The target was the 5' nucleotidase, deoxy (pyrimidine), type C protein (NT5C) from Mycobacteriales.

Target sequence: MSPTPIWLLDFDGVLNALSKAGGTSYWSDWRSARIDHPHGETNRKGNVIRLPLLWSDTVIAAVDDAVTAGVDVRWLSTWRGDTERLLDVIPGLPELPWLDESILETTAADGLDPSERMYSGPWKVEVAKAYVPDDAPLLWTEDAFEVDVLSESWRRARTGPTTFLRPHPMQGLIRKHVATIEEWVADYAG

Starting minibinder sequence: MTAEELFLEFRKRFKERHPGLAKFLSPSIGPDGSAWVKLPGIYEEITEDNIESVIEIIEEKYF

Folding the sequences together gives this model.
Amino acid sequence: MSPTPIWLLDFDGVLNALSKAGGTSYWSDWRSARIDHPHGETNRKGNVIRLPLLWSDTVIAAVDDAVTAGVDVRWLSTWRGDTERLLDVIPGLPELPWLDESILETTAADGLDPSERMYSGPWKVEVAKAYVPDDAPLLWTEDAFEVDVLSESWRRARTGPTTFLRPHPMQGLIRKHVATIEEWVADYAG
Amino acid sequence: MTAEELFLEFRKRFKERHPGLAKFLSPSIGPDGSAWVKLPGIYEEITEDNIESVIEIIEEKYF
Repeated sequence: MSPTPIWLLDFDGVLNALSKAGGTSYWSDWRSARIDHPHGETNRKGNVIRLPLLWSDTVIAAVDDAVTAGVDVRWLSTWRGDTERLLDVIPGLPELPWLDESILETTAADGLDPSERMYSGPWKVEVAKAYVPDDAPLLWTEDAFEVDVLSESWRRARTGPTTFLRPHPMQGLIRKHVATIEEWVADYAG
Repeated sequence: MTAEELFLEFRKRFKERHPGLAKFLSPSIGPDGSAWVKLPGIYEEITEDNIESVIEIIEEKYF
């Protein structure tokens, strides 16, 4: 039985480009919006804080296509479960399951607040190791250099094919990344 | 300070002022060992000398 291909998907710096100036030159279909703070935090004027989003509809379509092709696409993002709120704002984004530290037996048992951990690299790597079967085709789109470095030995030791795409966070995924994603989906899904 | 210590100090100060936004902070370490902070619309290098300035940049963008 062929293992289900898995795409671990970050949001900020991958789908959500972090710079207006850097992002607008790479896609002709850039979209922008503001999303209300998922928990309703307010600014000094008493208005709900709105977080700026910048994305390409082409990139969103690539995510939806992967889901349609049978890829297990899931968030591995500091947004954790708050990624469910993105459906309110980003047209065409499919509903995706999300991962957080709760799948790590020891971390869940110690009661530590995830926001108190040092930086995102360690928890994301441990969650990826816990979730992804060693022989499943893996695509991981993550902008953080430290996630790349800290996961490298594990990625090379896996028996399944592994592709790690690290966009520049100001740009997010660009056309060459989408081409690679499409090839990966064609190779391993369906 | 290491990039790790620097991010902890940044997060400590930022959380005191903006606890709701602090949970979305995503640290990053560049290939050269530089420390960076990420939020929607934010990608800024932090150093021992600029923590307050970067917090003010975030505040200006969001408030």

All structures and binding outcomes described here were predicted by computation rather than measured.

## Mutant 1: L21→V + L39→F

The binder carrying L21→V + L39→F ranked far worse than the starting design, which remained the running best. In helix 2, L21 had rested against the target's I49, whereas the shorter valine only grazed target residues H37, E41 and I49. In strand 2, the new F39 reached the target's L51, but its neighbour P40 lost contact with the target's D12. Looser packing at 21 or crowding at 39 could have been responsible.

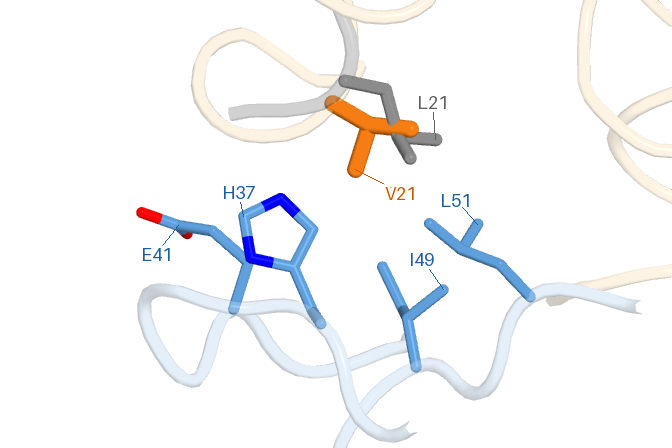
L21→V is shown with the old side chain in gray, the new one in orange, and target residues H37, E41, I49 and L51 in blue. Here and below, any dashes link polar atoms that lie close in one sampled model; the text follows the consensus of the predictions, so the two can differ.

## Mutant 2: K23→L

K23→L left the ranking about the same and was not kept. This helix 2 lysine had formed a hydrogen bond to the target's H39 and a salt bridge with its D82, neither of which leucine can make. The binder's Y62 gained contact with the target's I49, which may have offset the loss.

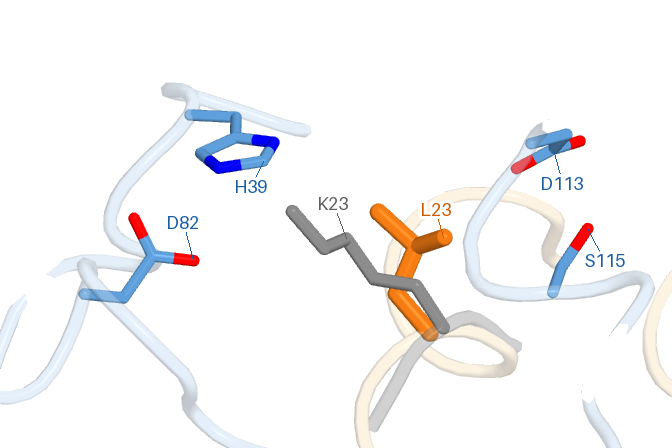
K23→L is shown with target residues H39, D82, D113 and S115.

## Mutant 3: E56→K

With E56→K, the design ranked better and became the running best. Neither side chain at this helix 3 position made lasting contact with the target. Elsewhere, binder residues F24 and Y62 gained contacts with the target's L51 and R50, respectively, while F24 lost its contact with the target's D82. The charge reversal may have acted indirectly, but the contacts offered no clear explanation.

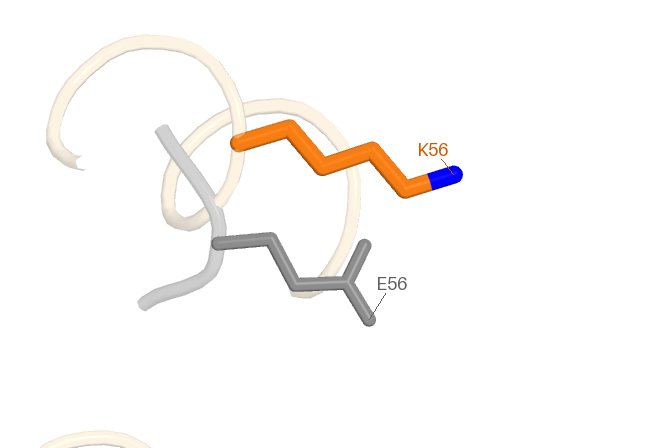
E56→K is shown with no target residue near enough to be drawn.

## Mutant 4: F24→S + S28→H

F24→S + S28→H was expected to give a weaker binder than the running best. The ring of F24, in helix 2, had lain against target residues H37, P38, L51 and W79, and serine replaced that broad contact with a hydrogen bond to H37. In strand 1, histidine at 28 reached the target's D143 and P169. Loss of the aromatic ring was a plausible cause, although the two effects could not be separated.

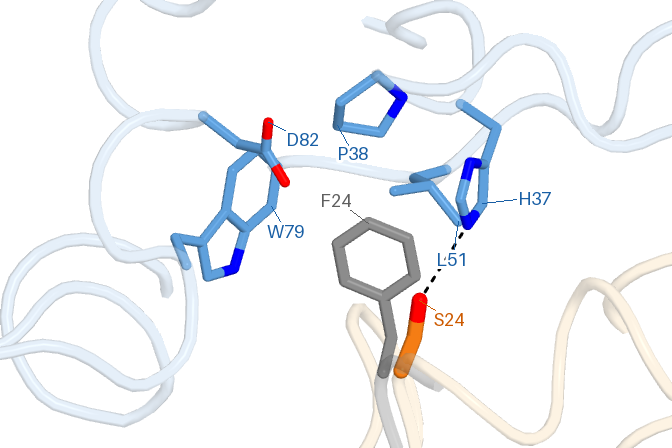
F24→S is shown with target residues H37, P38, L51, W79 and D82.

## Mutant 5: F7→Y + P40→L

The pair F7→Y + P40→L ranked far worse. In the running best, F7 of helix 1 lay against the target's M118 and Y119, and the loop residue P40 nestled among its D12, L51 and P52. The mutant could not be placed reliably on the target, so there were no new contacts to interpret, and neither substitution could be singled out.

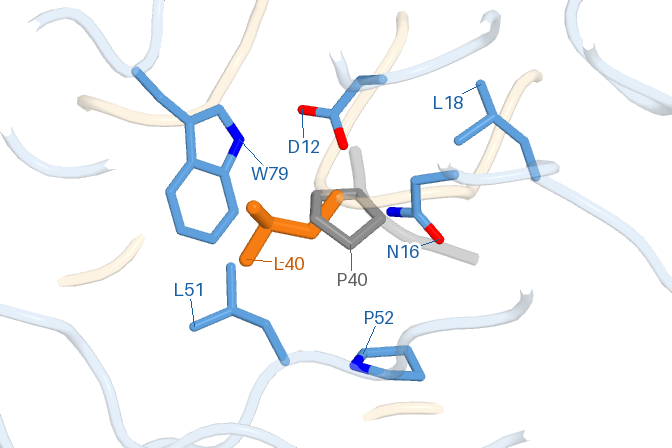
P40→L is shown with the mutant overlaid on the earlier design's pose, beside target residues D12, N16, L18, L51, P52 and W79.

## Mutant 6: P40→F

On its own, P40→F was expected to make a much weaker binder. Phenylalanine kept contact with the target's L51 but exchanged its D12 and P52 for H37 and W79. In helix 2, the binder's G20 lost a backbone hydrogen bond to the target's H37, and L21 lost contact with the target's I49. The compact, rigid proline probably shaped the loop to fit a space where a large ring disturbed its neighbours.

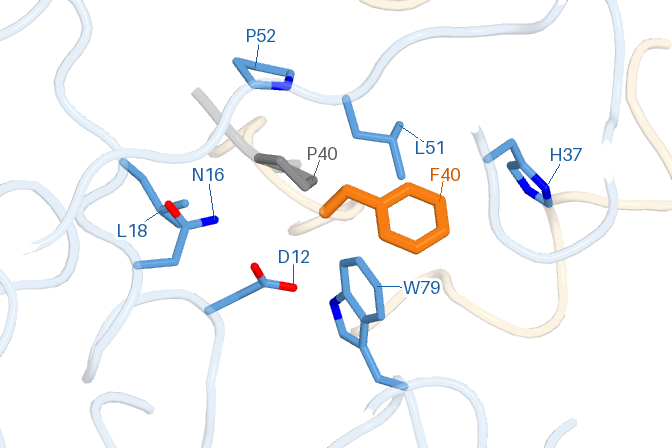
P40→F is shown with target residues including D12, H37, L51, P52 and W79.

## Mutant 7: F24→P

F24→P ranked worse than the running best. Proline merely brushed the target's H37 and T78, giving up the close fit of phenylalanine, and backbone hydrogen bonds from binder residues G20 and K61 to the target's H37 and R34 were lost. This suggested that position 24 needed a large ring, although proline may also have distorted helix 2.

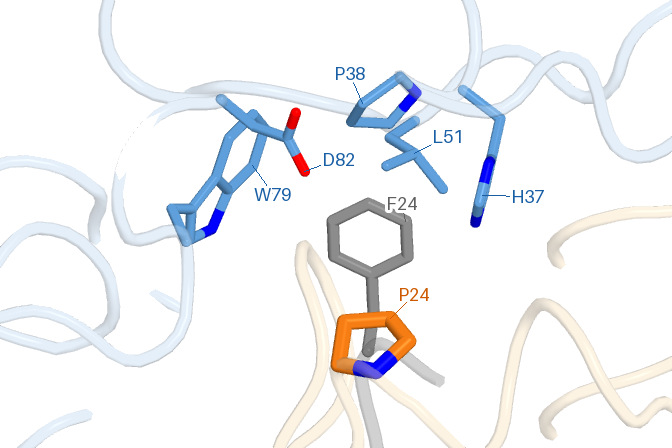
F24→P is shown with target residues H37, P38, L51, W79 and D82.

## Mutant 8: F24→Y

F24→Y was expected to give a stronger binder, and it joined E56→K in the running best. Tyrosine retained the contacts with target residues H37, P38 and W79, while trading L51 for D82. It also formed hydrogen bonds to the target's D82 and the backbone of its T78. The gain probably came from keeping an aromatic ring while adding a hydroxyl group suited to the polar edge of this patch.

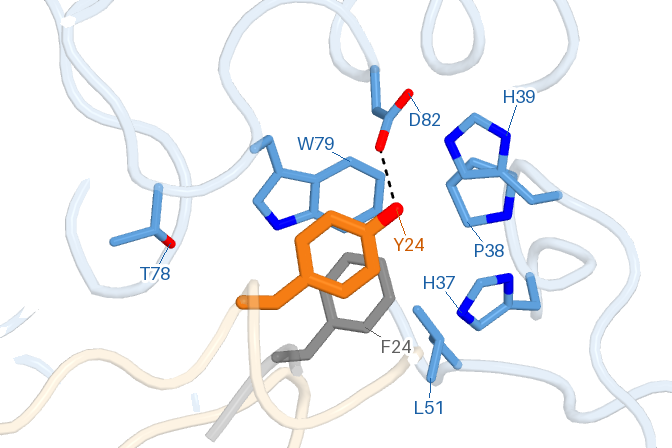
F24→Y is shown with target residues including H37, P38, T78, W79 and D82.

## Mutant 9: R11→M

The R11→M mutant ranked about level with the running best and was set aside. Arginine at this helix 1 position had only skimmed the target's E116, and methionine made similarly faint contact with its S115. There was apparently little here to lose by removing the charge.

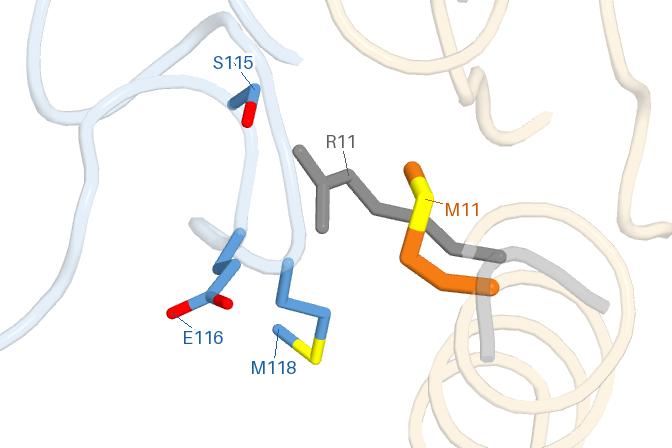
R11→M is shown with target residues S115, E116 and M118.

## Mutant 10: S28→K + I42→L

Together, S28→K + I42→L ranked far worse. Serine at 28 had scarcely reached the target's E146, whereas lysine formed salt bridges with target residues E142 and E146, hydrogen-bonded to S120 and lay against A144. In strand 3, L42 made a main-chain hydrogen bond with the target's L18. However, binder residues G20 and Y24 lost backbone hydrogen bonds to the target's E41 and T78, and Y43 lost contact with the target's H168. The attractive new contacts may have cost the binder its fit elsewhere, though neither substitution was tested alone.

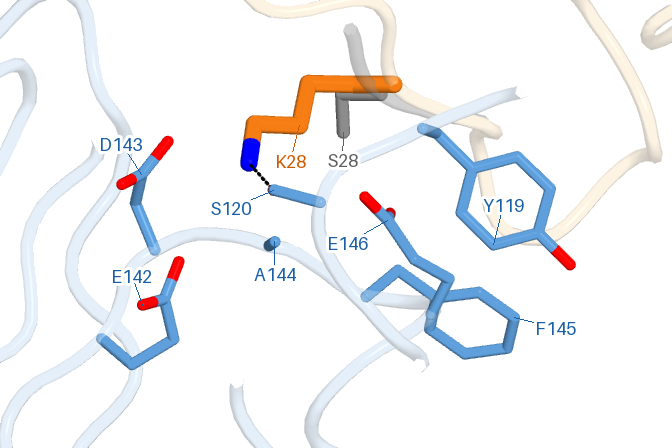
S28→K is shown with target residues including S120, E142, A144 and E146.

## Mutant 11: L8→Y + K15→R

L8→Y + K15→R was expected to bind about as well as the running best and was not retained. Both positions lay in helix 1. Tyrosine at 8 settled against the target's M118, where leucine had only grazed its Y119, while arginine at 15 failed to preserve the salt bridge with the target's E116. The effects may have cancelled, or both may have been small.

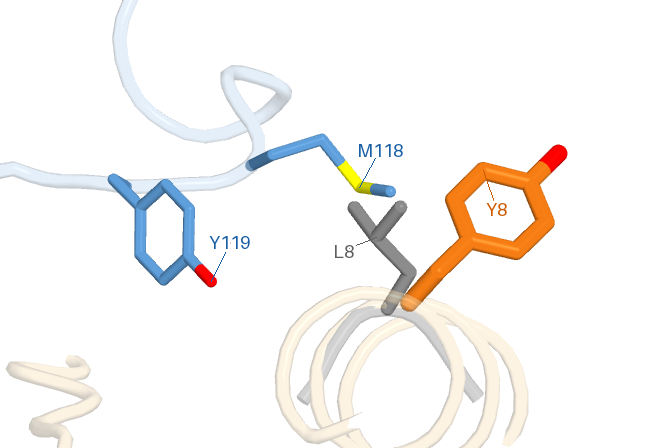
L8→Y is shown with target residues M118 and Y119.

## Mutant 12: K23→L

K23→L, now made in a binder containing K56 and Y24, ranked worse. The lysine's bonds to target residues H39 and D82 disappeared, and leucine found no steady partner. The binder's G20 also lost its backbone hydrogen bonds to the target's H37 and E41. Because the same substitution had been neutral in mutant 2, its cost appeared to depend on the surrounding sequence, perhaps because lysine now helped to seat helix 2.

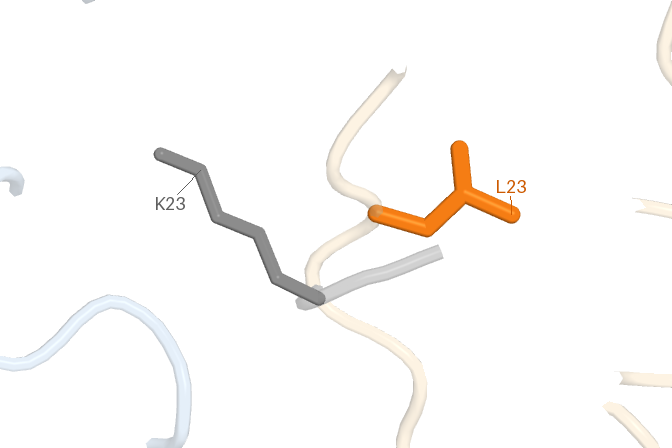
K23→L is shown with the old binder overlaid on the new pose and no target residue near enough to be drawn.

## Mutant 13: Y43→S

A weaker binder was expected from Y43→S. In strand 3, the tyrosine had spanned target residues L18, H168, P169 and M170, but serine reached only L18. The small polar side chain probably left too much of this largely nonpolar surface uncovered.

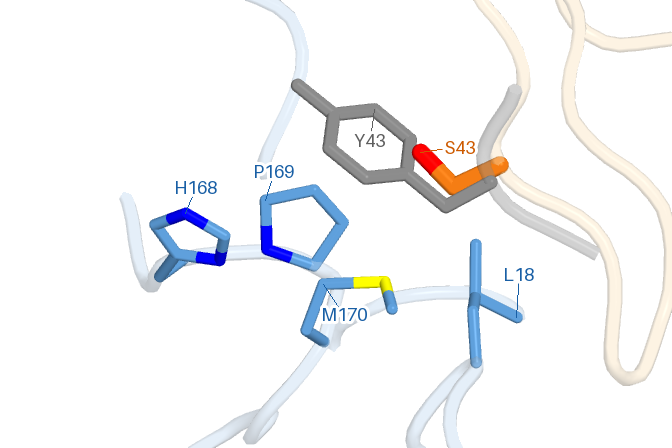
Y43→S is shown with target residues L18, H168, P169 and M170.

## Mutant 14: S28→F

S28→F made no appreciable difference to the ranking, and serine was retained. The ring gained contacts with target residues D143, A144 and P169, while the binder's E4 lost contact with the target's Y119. Position 28 evidently had room for a large side chain, but filling that room brought no net benefit.

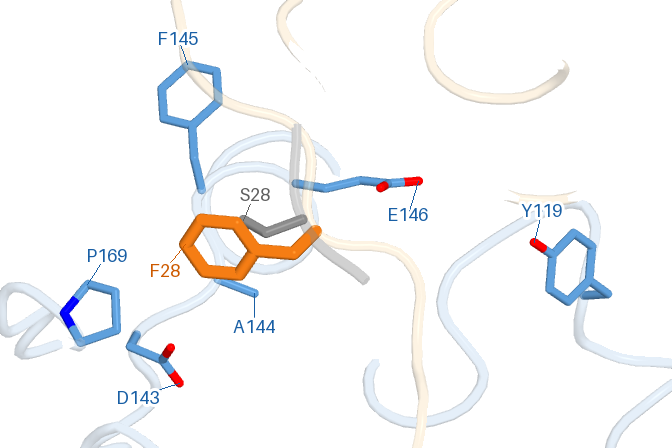
S28→F is shown with target residues including D143, A144, E146 and P169.

## Mutant 15: E4→L + Y24→N

The combination E4→L + Y24→N ranked far worse. In helix 1, leucine at 4 met the target's M118 instead of its Y119. Asparagine at 24 offered a hydrogen bond to the target's H37 in place of all the packing and hydrogen bonding of tyrosine, and nearby binder residues G20 and K23 lost hydrogen bonds as well. Earlier results at 24 made it the likelier source of the decline, without excluding position 4.

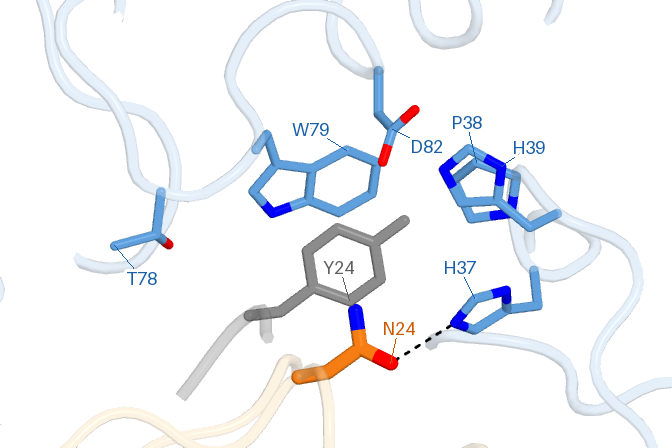
Y24→N is shown with target residues H37, P38, H39, T78, W79 and D82.

## Mutant 16: Y24→N + G41→W

Y24→N + G41→W was expected to produce a much weaker binder. Tryptophan at loop position 41 lay against the target's K20 and P52, and helix 1 gained contacts with the target's E116 and M118. Yet N24 again bonded only to the target's H37, and binder residues G20 and K23 lost the same hydrogen bonds as in mutant 15. The repetition pointed to the missing tyrosine, although replacing a flexible glycine could have carried its own cost.

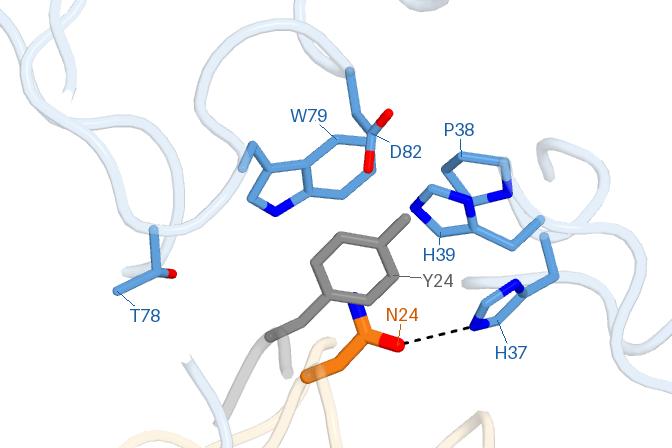
Y24→N is shown in this mutant with target residues H37, P38, H39, T78, W79 and D82.

## Mutant 17: F7→K + Y43→W

F7→K + Y43→W ranked better, and both substitutions entered the running best. Position 7 exchanged packing against the target's Y119 for a salt bridge with its E146, while binder residues R11 and L25 took up contact with Y119. The binder's E4 left that tyrosine and came close to the like-charged E146. Tryptophan at 43 still covered the target's L18, P169 and M170, though no longer H168. The salt bridge, the broader ring or both could have supplied the gain.

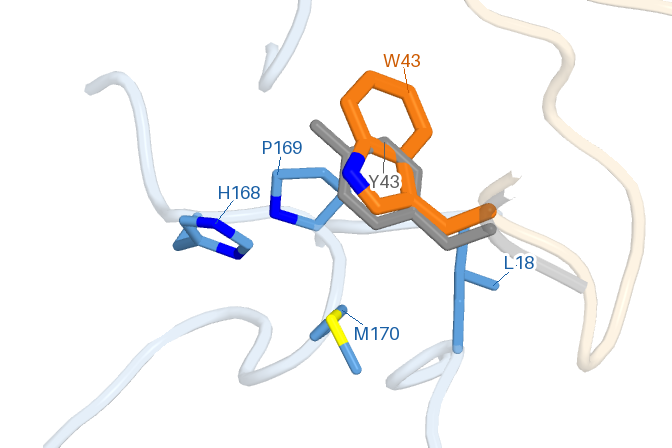
Y43→W is shown with target residues L18, H168, P169 and M170.

## Mutant 18: K15→H

After K15→H, the ranking was essentially unchanged, and the running best stood. Histidine made no persistent contact with the target, and the salt bridges from binder positions 15 and 11 to the target's E116 vanished. Binder residues L25 and P27 also lost contact with the target's Y119. These interactions seemed to contribute little, as is common for exposed salt bridges that compete with water.

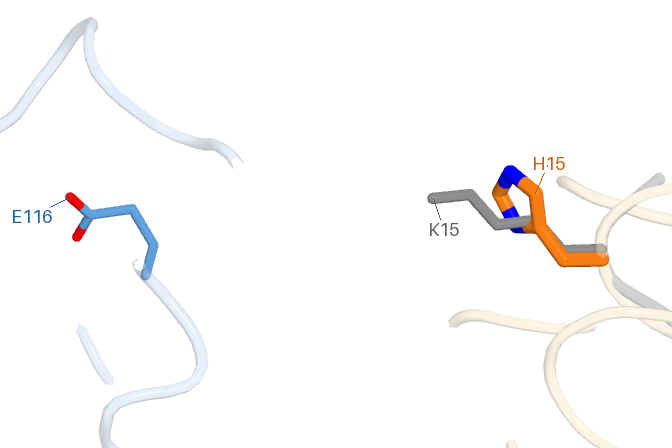
K15→H is shown with target residue E116.

## The final design

The best design overall was mutant 17, which carried F7→K + F24→Y + Y43→W + E56→K relative to the start. It ranked far better than the starting design, and its interface was predicted with confidence.

Final sequence: MTAEELKLEFRKRFKERHPGLAKYLSPSIGPDGSAWVKLPGIWEEITEDNIESVIKIIEEKYF

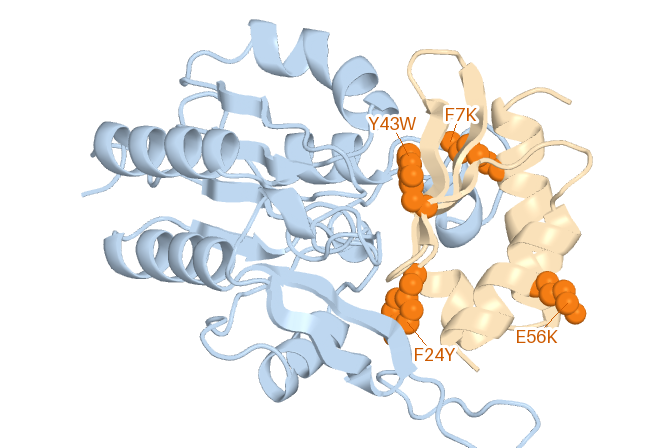
The whole final complex is shown with the target in pale blue, the binder in pale orange, and the side chains that differ from the start as orange spheres.

## What the target wanted from a binder

The predictions favored an interface carried by binder positions 24, 40 and 43. Position 24 needed an aromatic ring against the target's H37, P38 and W79, preferably tyrosine, which also hydrogen-bonded to its T78 and D82. Position 40 fared best with a compact proline against the target's D12, L51 and P52. Position 43 called for a large aromatic side chain across the target's L18, P169 and M170.

Around these anchors, the predictions favored lysine at 23, beside the target's D82, in the later design, and lysine at 56, for reasons the contacts did not reveal. Lysine at 7, facing the target's E146, was favored together with tryptophan at 43. The binder's K38 formed salt bridges with the target's D10 and D143, but its importance was never tested. Binder positions 8, 11 and 15 tolerated the substitutions tried, and 28 accepted phenylalanine.

The changes to avoid, by these predictions, were small side chains or proline at 24, added bulk at 40, serine at 43, and the pairs L21→V + L39→F and S28→K + I42→L. Added contacts alone were a poor guide, since mutants that gained them while losing the backbone hydrogen bonding of the binder's G20 consistently ranked worse.